# Nanobody variants against an Lrp/AsnC ligand binding domain

A protein surface built from helix, loop and strand sets a binder two chemical tasks at once. It has to cover nonpolar side chains closely, and it has to compensate the polar groups that lose their water along the way. Here that surface belongs to an Lrp/AsnC ligand binding domain-containing protein from Actinomycetes, and the binder is a nanobody.

Target sequence: MARLDPRLTDDAASGTEDLAGPDLRAVIDPEALGRGLEVLIDVEIYAQDRRSFEEFEDTVASYDEVIEFRRMYGRPDYFIRVDVADHAAYEAFLTGRLSGLPAVLRLESHLTMKKIKTGP

Starting nanobody: QLQLVESGGGLVQAGGSLRLSCTASGSAATMGWFRQGPGKEREFVASIVWASGSTYYADSVKGRFTISRDNAKNTLYLQMNSLKSEDTAVYYCAAHTWYGFVLTLDHWGKGTRVTVSS

The two are predicted to dock like this:
């Protein structure tokens, strides 16, 4: 969030979580929540039946770390965007929540170096 | 190159038990079991995240099969109880490994055959 960058100051002083109205998005910065690392994940799944696709989709969609999840034409089969605290939290998410799922063939991570332009 | 060697397959009566083992020659991020029954496609059975011990099971085996590991022996196990004829299959050990930022299911054992007679 680029409006007046209060994140250059100590966020502990603004630790109230009960903000309502139009400024909620500015207060709910992933970095302020301790999830400042964005990772983009390409997923290829093992050849599975239709039910396996649906179960995979429902499971991944339920994870709080997942903020965007798309089924793709071509390769990869899925695109996932996650926000986590750091590389260790990401690795734990990848191995703990994704790689053990029955359909997973391949996961490829693309760590975000810098967000230059993002959508609304 | 990571190598996976399964053992423990055999002929067993329905309702019986069998324990499969898979010894790995190196590290993996996750390991698991897949099976291929006669005339069927290979299907997921169970997996374990090596570091945390978190487990996942196919619905068809929940409550009957238990996946576990022995870190010191680099060995994966599958305890199969209350076996049914539909559990008849070749069971494959498989592993996800890291290549930089890529995690890939690319290591497979040769398989061990389980036959459940009724």
């Amino acid at each position: 969030m680029a409006r007046l960058d209060p994140r250059l100051t100590d966020d502990a002083a603004s630790g109230t979580e009960d903000l309502a109205g139009p400024d909620l998005r500015a207060v709910i910065d992933p970095e302020a929540l301790g999830r400042g690392l964005e990772v983009l994940i390409d997923v290829e799944i093992y050849a599975q039946d239709r039910r396996s696709f649906e179960e995979f989709e429902d499971t991944v969609a339920s994870y709080d770390e997942v903020i965007e999840f798309r089924r793709m034409y071509g390769r990869p089969d899925y695109f996932i965007r996650v926000d986590v605290a750091d590389h260790a939290a990401y690795e734990a998410f990848l191995t703990g929540r994704l790689s053990g799922l029955p359909a997973v063939l391949r996961l490829e991570s693309h760590l975000t170096m810098k967000k230059i332009k993002t959508g609304p | 190159q990571l190598q996976l060697v399964e053992s423990g397959g055999g002929l067993v009566q329905a309702g019986g038990s069998l324990r499969l083992s898979c010894t790995a020659s190196g590290s993996a991020a996750t390991m698991g079991w897949f099976r291929q029954g006669p005339g069927k496609e290979r299907e997921f059975v169970a997996s374990i995240v090596w570091a945390s011990g978190s487990t996942y099971y196919a619905d068809s085996v929940k409550g009957r099969f238990t996946i576990s590991r022995d870190n010191a022996k680099n060995t994966l196990y599958l305890q199969m109880n209350s076996l049914k004829s539909e559990d008849t299959a070749v069971y494959y050990c498989a592993a996800h490994t890291w290549y930089g930022f890529v995690l890939t299911l690319d290591h497979w054992g040769k398989g061990t055959r389980v036959t459940v007679s009724s």

All structures and binding outcomes here are computational estimates, and none has been measured. Numbering runs sequentially along each chain, without an antibody scheme. Each design is made from, and compared with, the best one before it, called the parent.

## 1. T30H

The predicted effect of T30H is strongly negative. In the parent, the binder's T30 rests against target S99, but with histidine there the complex cannot be modelled reliably. An imidazole ring may need more room than this spot offers.

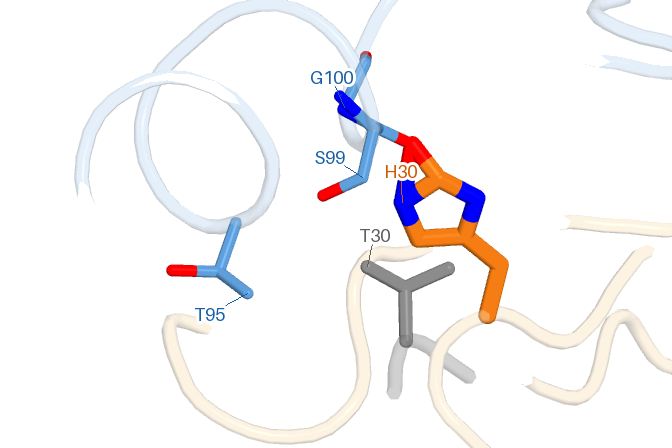
T30H beside target T95, S99 and G100, with the old side chain gray, the new one orange and target residues blue. Dashes in these pictures mark polar contacts in a single prediction; the description keeps to bonds found in a majority of the models.

## 2. L103W

L103W is computed to be highly unfavorable. The binder's L103 lies against target S99 and L107 and pairs its backbone with that of L107. No dependable binding mode emerges with tryptophan, perhaps because a side chain anchored by backbone pairing has little freedom to accommodate extra bulk.

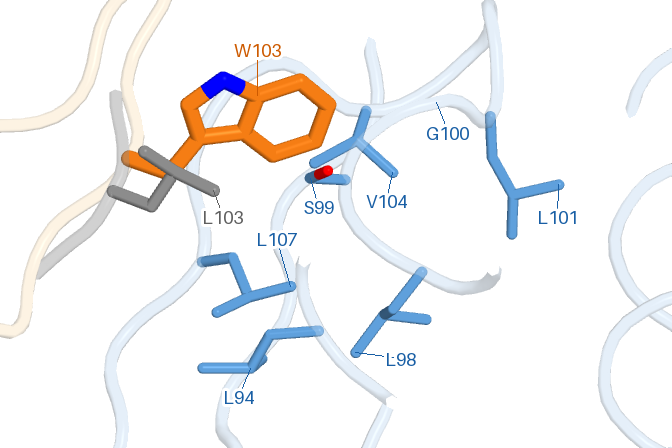
L103W among target residues including L94, S99, V104 and L107.

## 3. S47A

With S47A, the modelled interaction gets weaker. The binder's serine hydrogen-bonds to the backbone of target G100, whereas the alanine design has no well-defined placement. Since only a hydroxyl is removed, losing that bond is the likely cause.

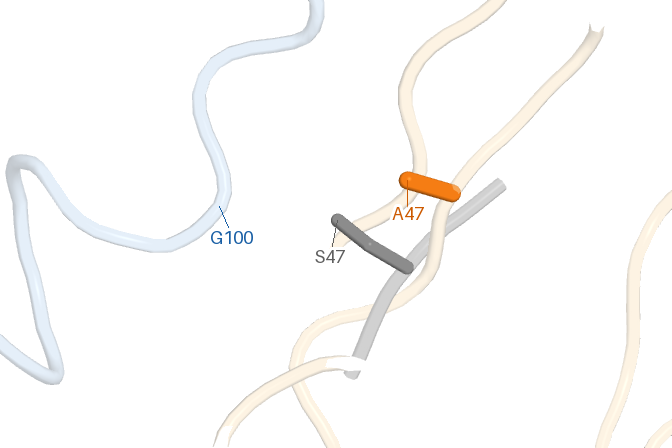
S47A next to target G100.

## 4. Y56I

Y56I is inferior to the parent by the score. The binder's tyrosine covers target G100 and L101 and hydrogen-bonds to the backbone of G96. Isoleucine keeps the packing and adds target P102, but its side chain cannot form the bond, and the extra contact apparently does not compensate.

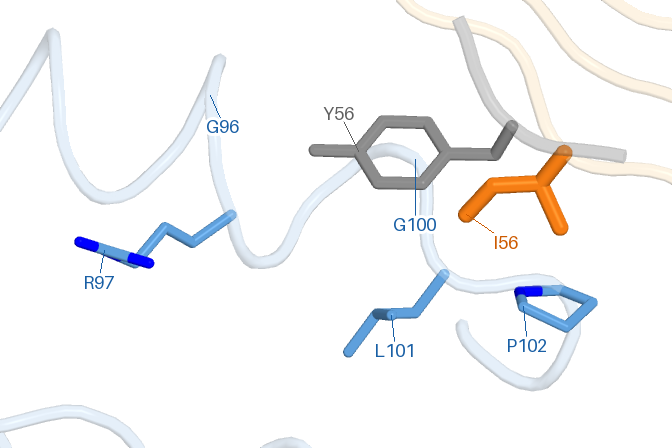
Y56I facing target G96, R97, G100, L101 and P102.

## 5. A51S

A51S is predicted to be advantageous, and this design becomes the parent. Neither alanine nor serine holds a steady contact with the target, so the contacts do not explain the gain.

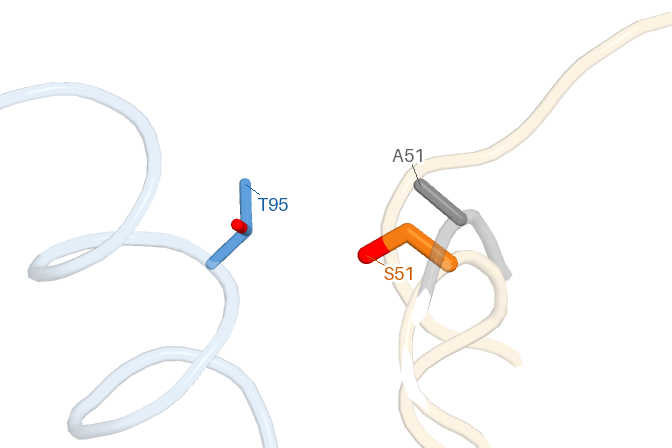
A51S shown with target T95.

## 6. S51D and Y99S

Together, S51D and Y99S have a positive predicted effect, and both are carried forward. Neither binder position engages the target consistently, before or after, so the cause is unclear and neither mutation can take the credit alone. The binder now has its own S99, distinct from target S99.

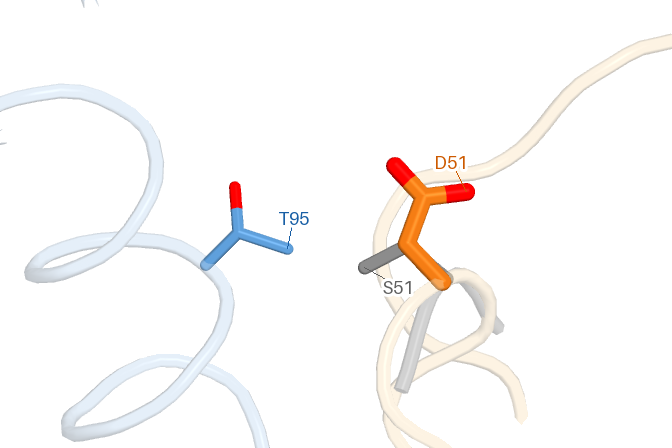
S51D shown with target T95.

## 7. T30V

T30V makes the modelled interaction much weaker. In this parent, the binder's T30 both touches target S99 and hydrogen-bonds to it. Valine fits against target S99 and G100 but forms no such bond, and nearby contacts with target G96 disappear. Because valine is nearly threonine's shape, the hydroxyl looks like the important feature.

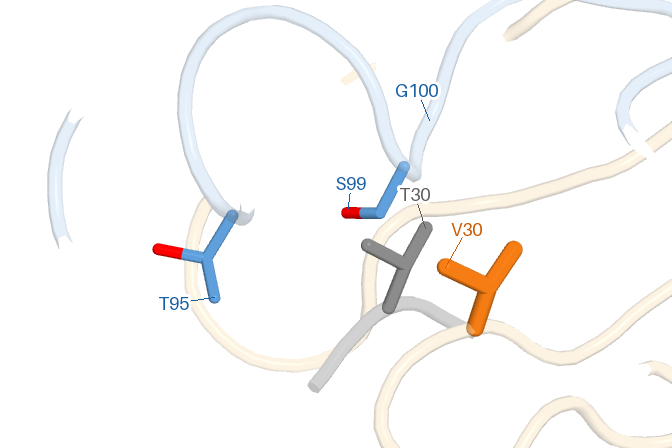
T30V beside target T95, S99 and G100.

## 8. A29S

A29S is predicted to be very damaging. The binder's alanine only grazes target T95, and serine just brushes T95 and S99. Elsewhere, binder Y56 gains target P102, but binder T30, S47 and V49 lose their packing against target S99, G100 and G96, respectively. The cost may therefore be indirect, arising from how the neighbors settle.

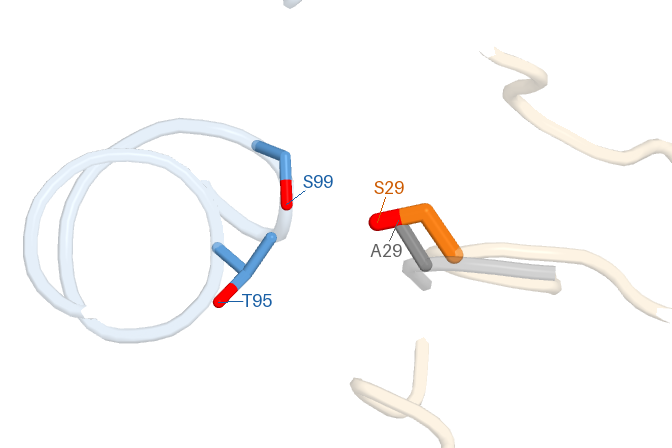
A29S near target T95 and S99.

## 9. L103Y and L105P

The combination of L103Y and L105P is far inferior by the score. In the parent, binder L103 and L105 make backbone hydrogen bonds with target L107 and L105, respectively; the double mutant cannot be placed with confidence. Proline lacks an amide hydrogen and restricts the backbone, while tyrosine adds bulk, so either could upset this pairing.

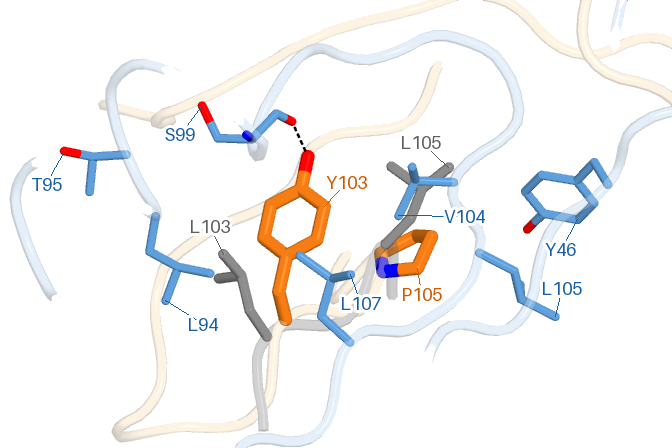
L103Y and L105P with target residues including Y46, L94, L105 and L107.

## 10. L105M

L105M has a strongly negative predicted effect. The binder's leucine sits against target Y46 and L105, and methionine leaves the complex without a reliable arrangement. Both side chains are nonpolar and similar in size, which suggests that leucine's branched shape matters.

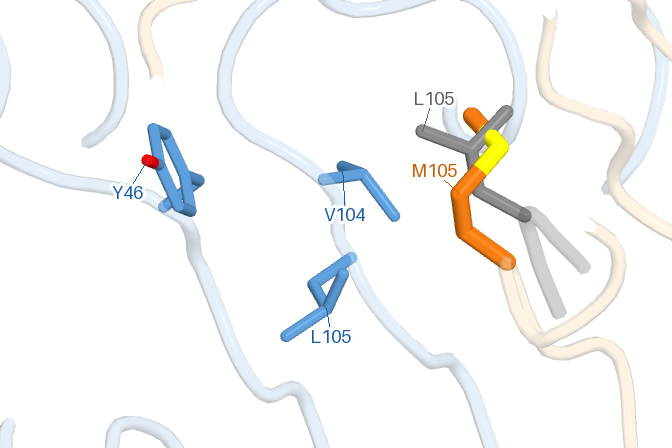
Binder L105M near target Y46, V104 and L105.

## 11. H96I

H96I is computed to be favorable and joins the parent. The binder's histidine touches target S99 and hydrogen-bonds to the backbone of V104; isoleucine keeps only the S99 contact. Meanwhile binder A29, T30 and F44 gain packing against target T95, G100 and Y46, respectively, so a better overall fit may outweigh the lost bond.

Binder S47 also loses its packing against target G100, and binder V49 and Y56 let go of G96. Similar losses accompany T30V and A29S, so they probably do not explain those outcomes by themselves.

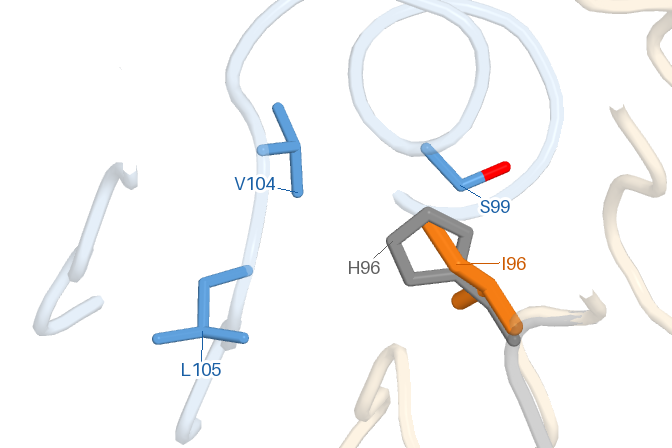
H96I beside target S99, V104 and L105.

## 12. F101L

The modelled interaction weakens with F101L. The binder's phenylalanine spans target Y90, S109 and L111. Leucine retains S109 and L111, including the backbone pairing with S109, but misses Y90, and binder W98 loses its hydrogen bond to target T95. The reach of the aromatic ring seems useful here.

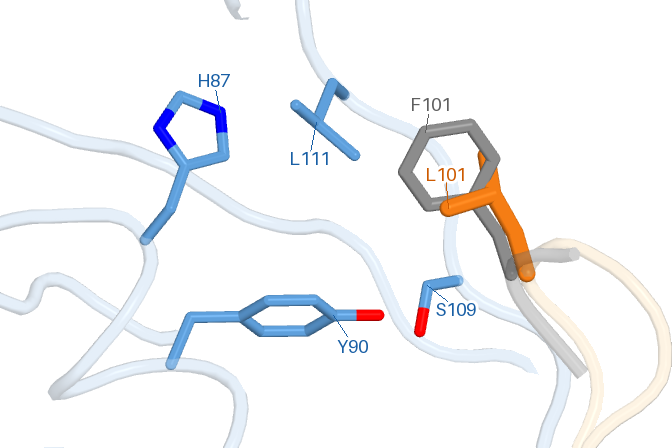
F101L among target H87, Y90, S109 and L111.

## 13. F101G and T104E

Pairing F101G with T104E is predicted to be severely damaging. The parent's F101 is well seated against the target, while its T104 only skims target L105 and R106; the new design has no trustworthy placement. Glycine removes the ring and loosens the backbone, a plausible cause, though the glutamate's share cannot be separated out.

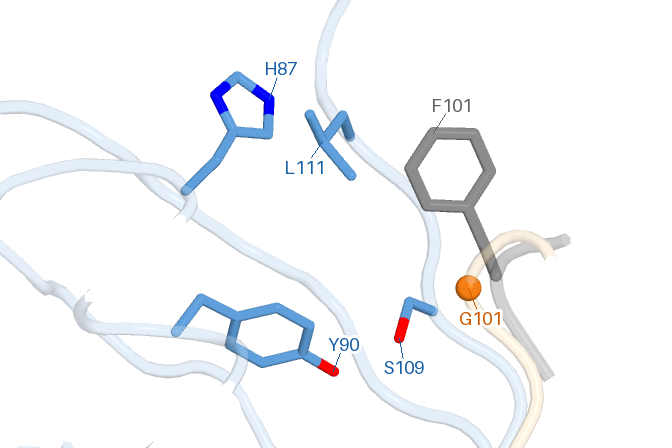
F101G with target H87, Y90, S109 and L111.

## 14. V49S

By the score, V49S is far inferior to the parent. The binder's valine leans on target T95, whereas serine finds no lasting partner. The nanobody shifts, with its W98 leaving target Y90 and E91 and its F44 leaving Y46. This small nonpolar contact may help set the orientation of the whole binder.

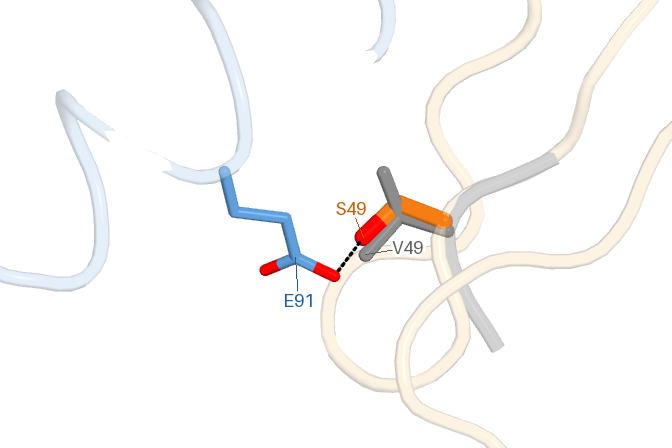
V49S with target E91, the old binder superimposed on the new pose.

## 15. L103W and L105F

L103W with L105F is computed to be strongly unfavorable. The binder's W103 keeps the backbone bond to target L107 but trades L94 for T95 and S99. Binder F105 loses both target Y46 and the backbone bond to target L105, which it now scarcely reaches. The nanobody moves and its T30 releases target S99, as though the larger rings fit only by displacing it.

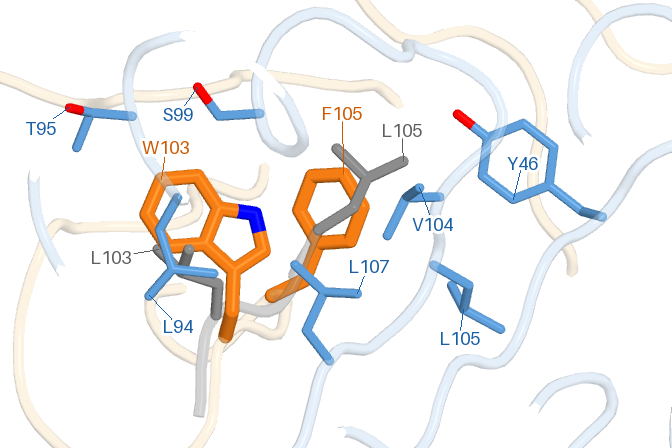
L103W and L105F with target residues including Y46, L94, S99, L105 and L107.

## 16. T30A and F101G

The modelled interaction gets much weaker when T30A and F101G are combined. Alanine removes the hydroxyl available to target S99, glycine removes the ring that covers target Y90 and L111, and no convincing complex results. Either loss could matter, and this design does not distinguish them.

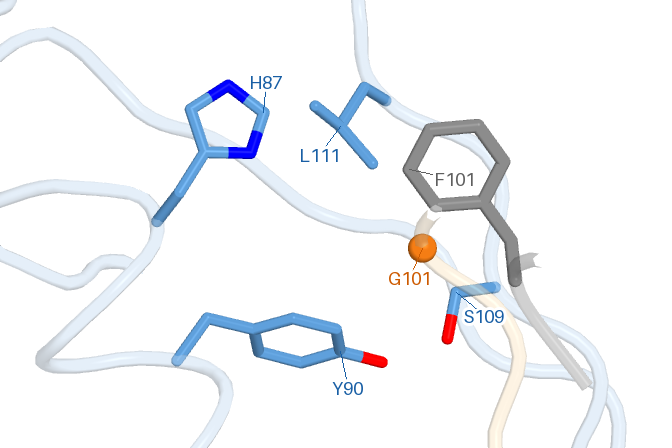
F101G facing target H87, Y90, S109 and L111.

## 17. T30N

For T30N, the predicted effect is strongly negative. The parent's threonine hydrogen-bonds to target S99 and nestles against S99 and G100; with asparagine, the binding mode is uncertain. Asparagine can form hydrogen bonds too, so the position seems to need threonine's compact geometry as well as its polarity.

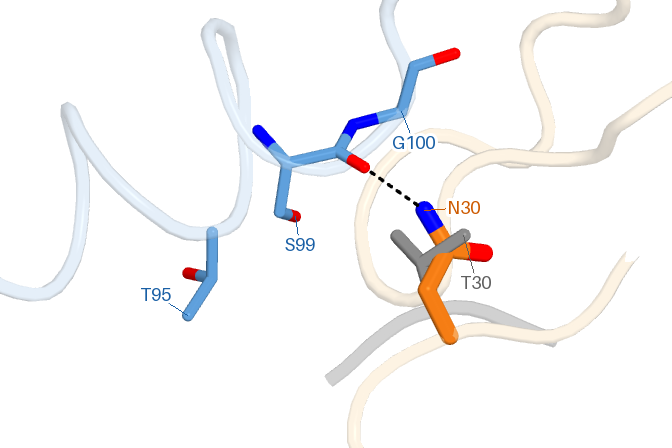
T30N beside target T95, S99 and G100.

## 18. W98F and V102S

W98F together with V102S is predicted to be highly damaging. The binder's tryptophan lies across target Y90, E91 and L94 and hydrogen-bonds to T95. Phenylalanine, which lacks the indole NH, meets L94, T95 and S99 instead. The binder's valine rests on target R106 and E108, while serine makes only glancing contacts along that strand. The nanobody also shifts, and both smaller side chains may contribute.

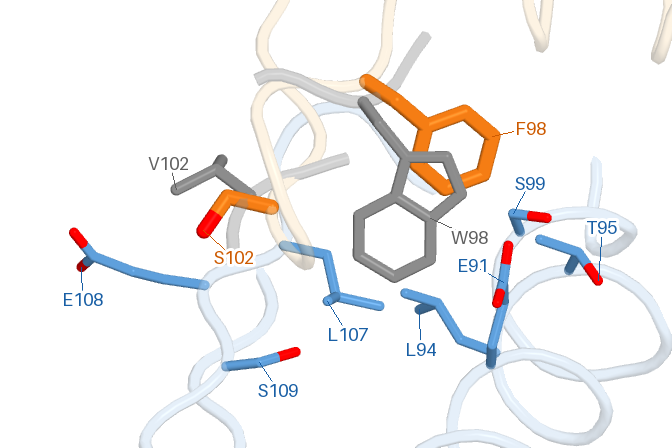
W98F and V102S with target residues including E91, L94, T95 and E108.

## 19. L103F

L103F is computed to be very unfavorable. The parent's leucine fits against target L94 and L107, and phenylalanine yields no dependable model of the complex. Alongside the tryptophan and tyrosine designs, this suggests a space that suits a branched aliphatic side chain and accepts rings poorly.

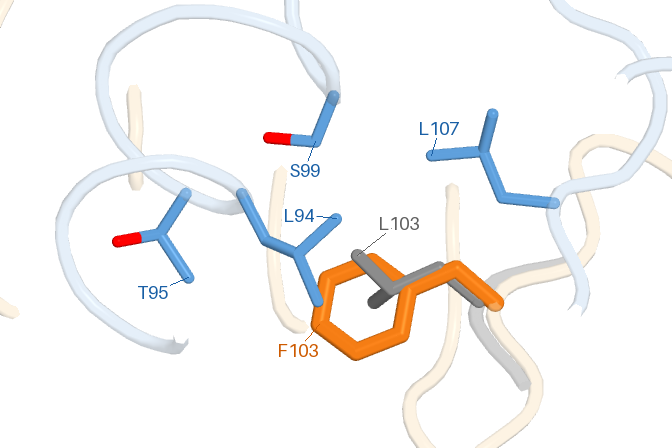
L103F among target L94, T95, S99 and L107.

## The final design and what the target wants

The best design is design 11, which carries A51D, H96I and Y99S relative to the start. It is far superior to the starting nanobody by the score, and its interface is predicted with confidence.

Final nanobody: QLQLVESGGGLVQAGGSLRLSCTASGSAATMGWFRQGPGKEREFVASIVWDSGSTYYADSVKGRFTISRDNAKNTLYLQMNSLKSEDTAVYYCAAITWSGFVLTLDHWGKGTRVTVSS

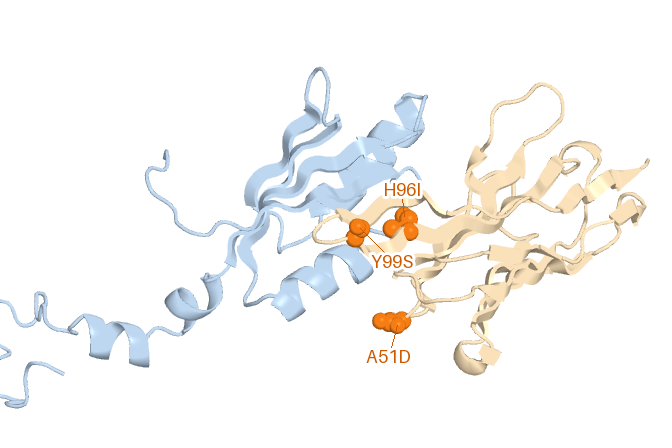
The whole final complex, with the target pale blue, the binder pale orange and side chains that differ from the start as orange spheres.

The predictions favor a binder that pairs its backbone with the target's strand, with binder F101, L103 and L105 bonding to target S109, L107 and L105. The preferred side chains are an aromatic ring at 101, reaching target Y90, and leucines at 103 and 105. Binder W98 and V102 extend this surface over helix and strand, though they are tested only together.

Along the target's stretch from T95 to P102, the models favor precisely placed groups on the binder: threonine at 30 for target S99, serine at 47 for the G100 backbone, alanine at 29 and valine at 49 against T95, and tyrosine at 56 over the loop. Isoleucine is preferred to histidine at binder position 96. Binder D51 and S99 are favored as a pair, for reasons the contacts do not reveal.

The predictions argue against rings at binder position 103, methionine at 105, serine at 29 or 49, a smaller side chain at 101, and removing the hydroxyl at 30 or 47. At this site, even a conservative mutation can carry a large predicted cost, so shape deserves as much attention as polarity.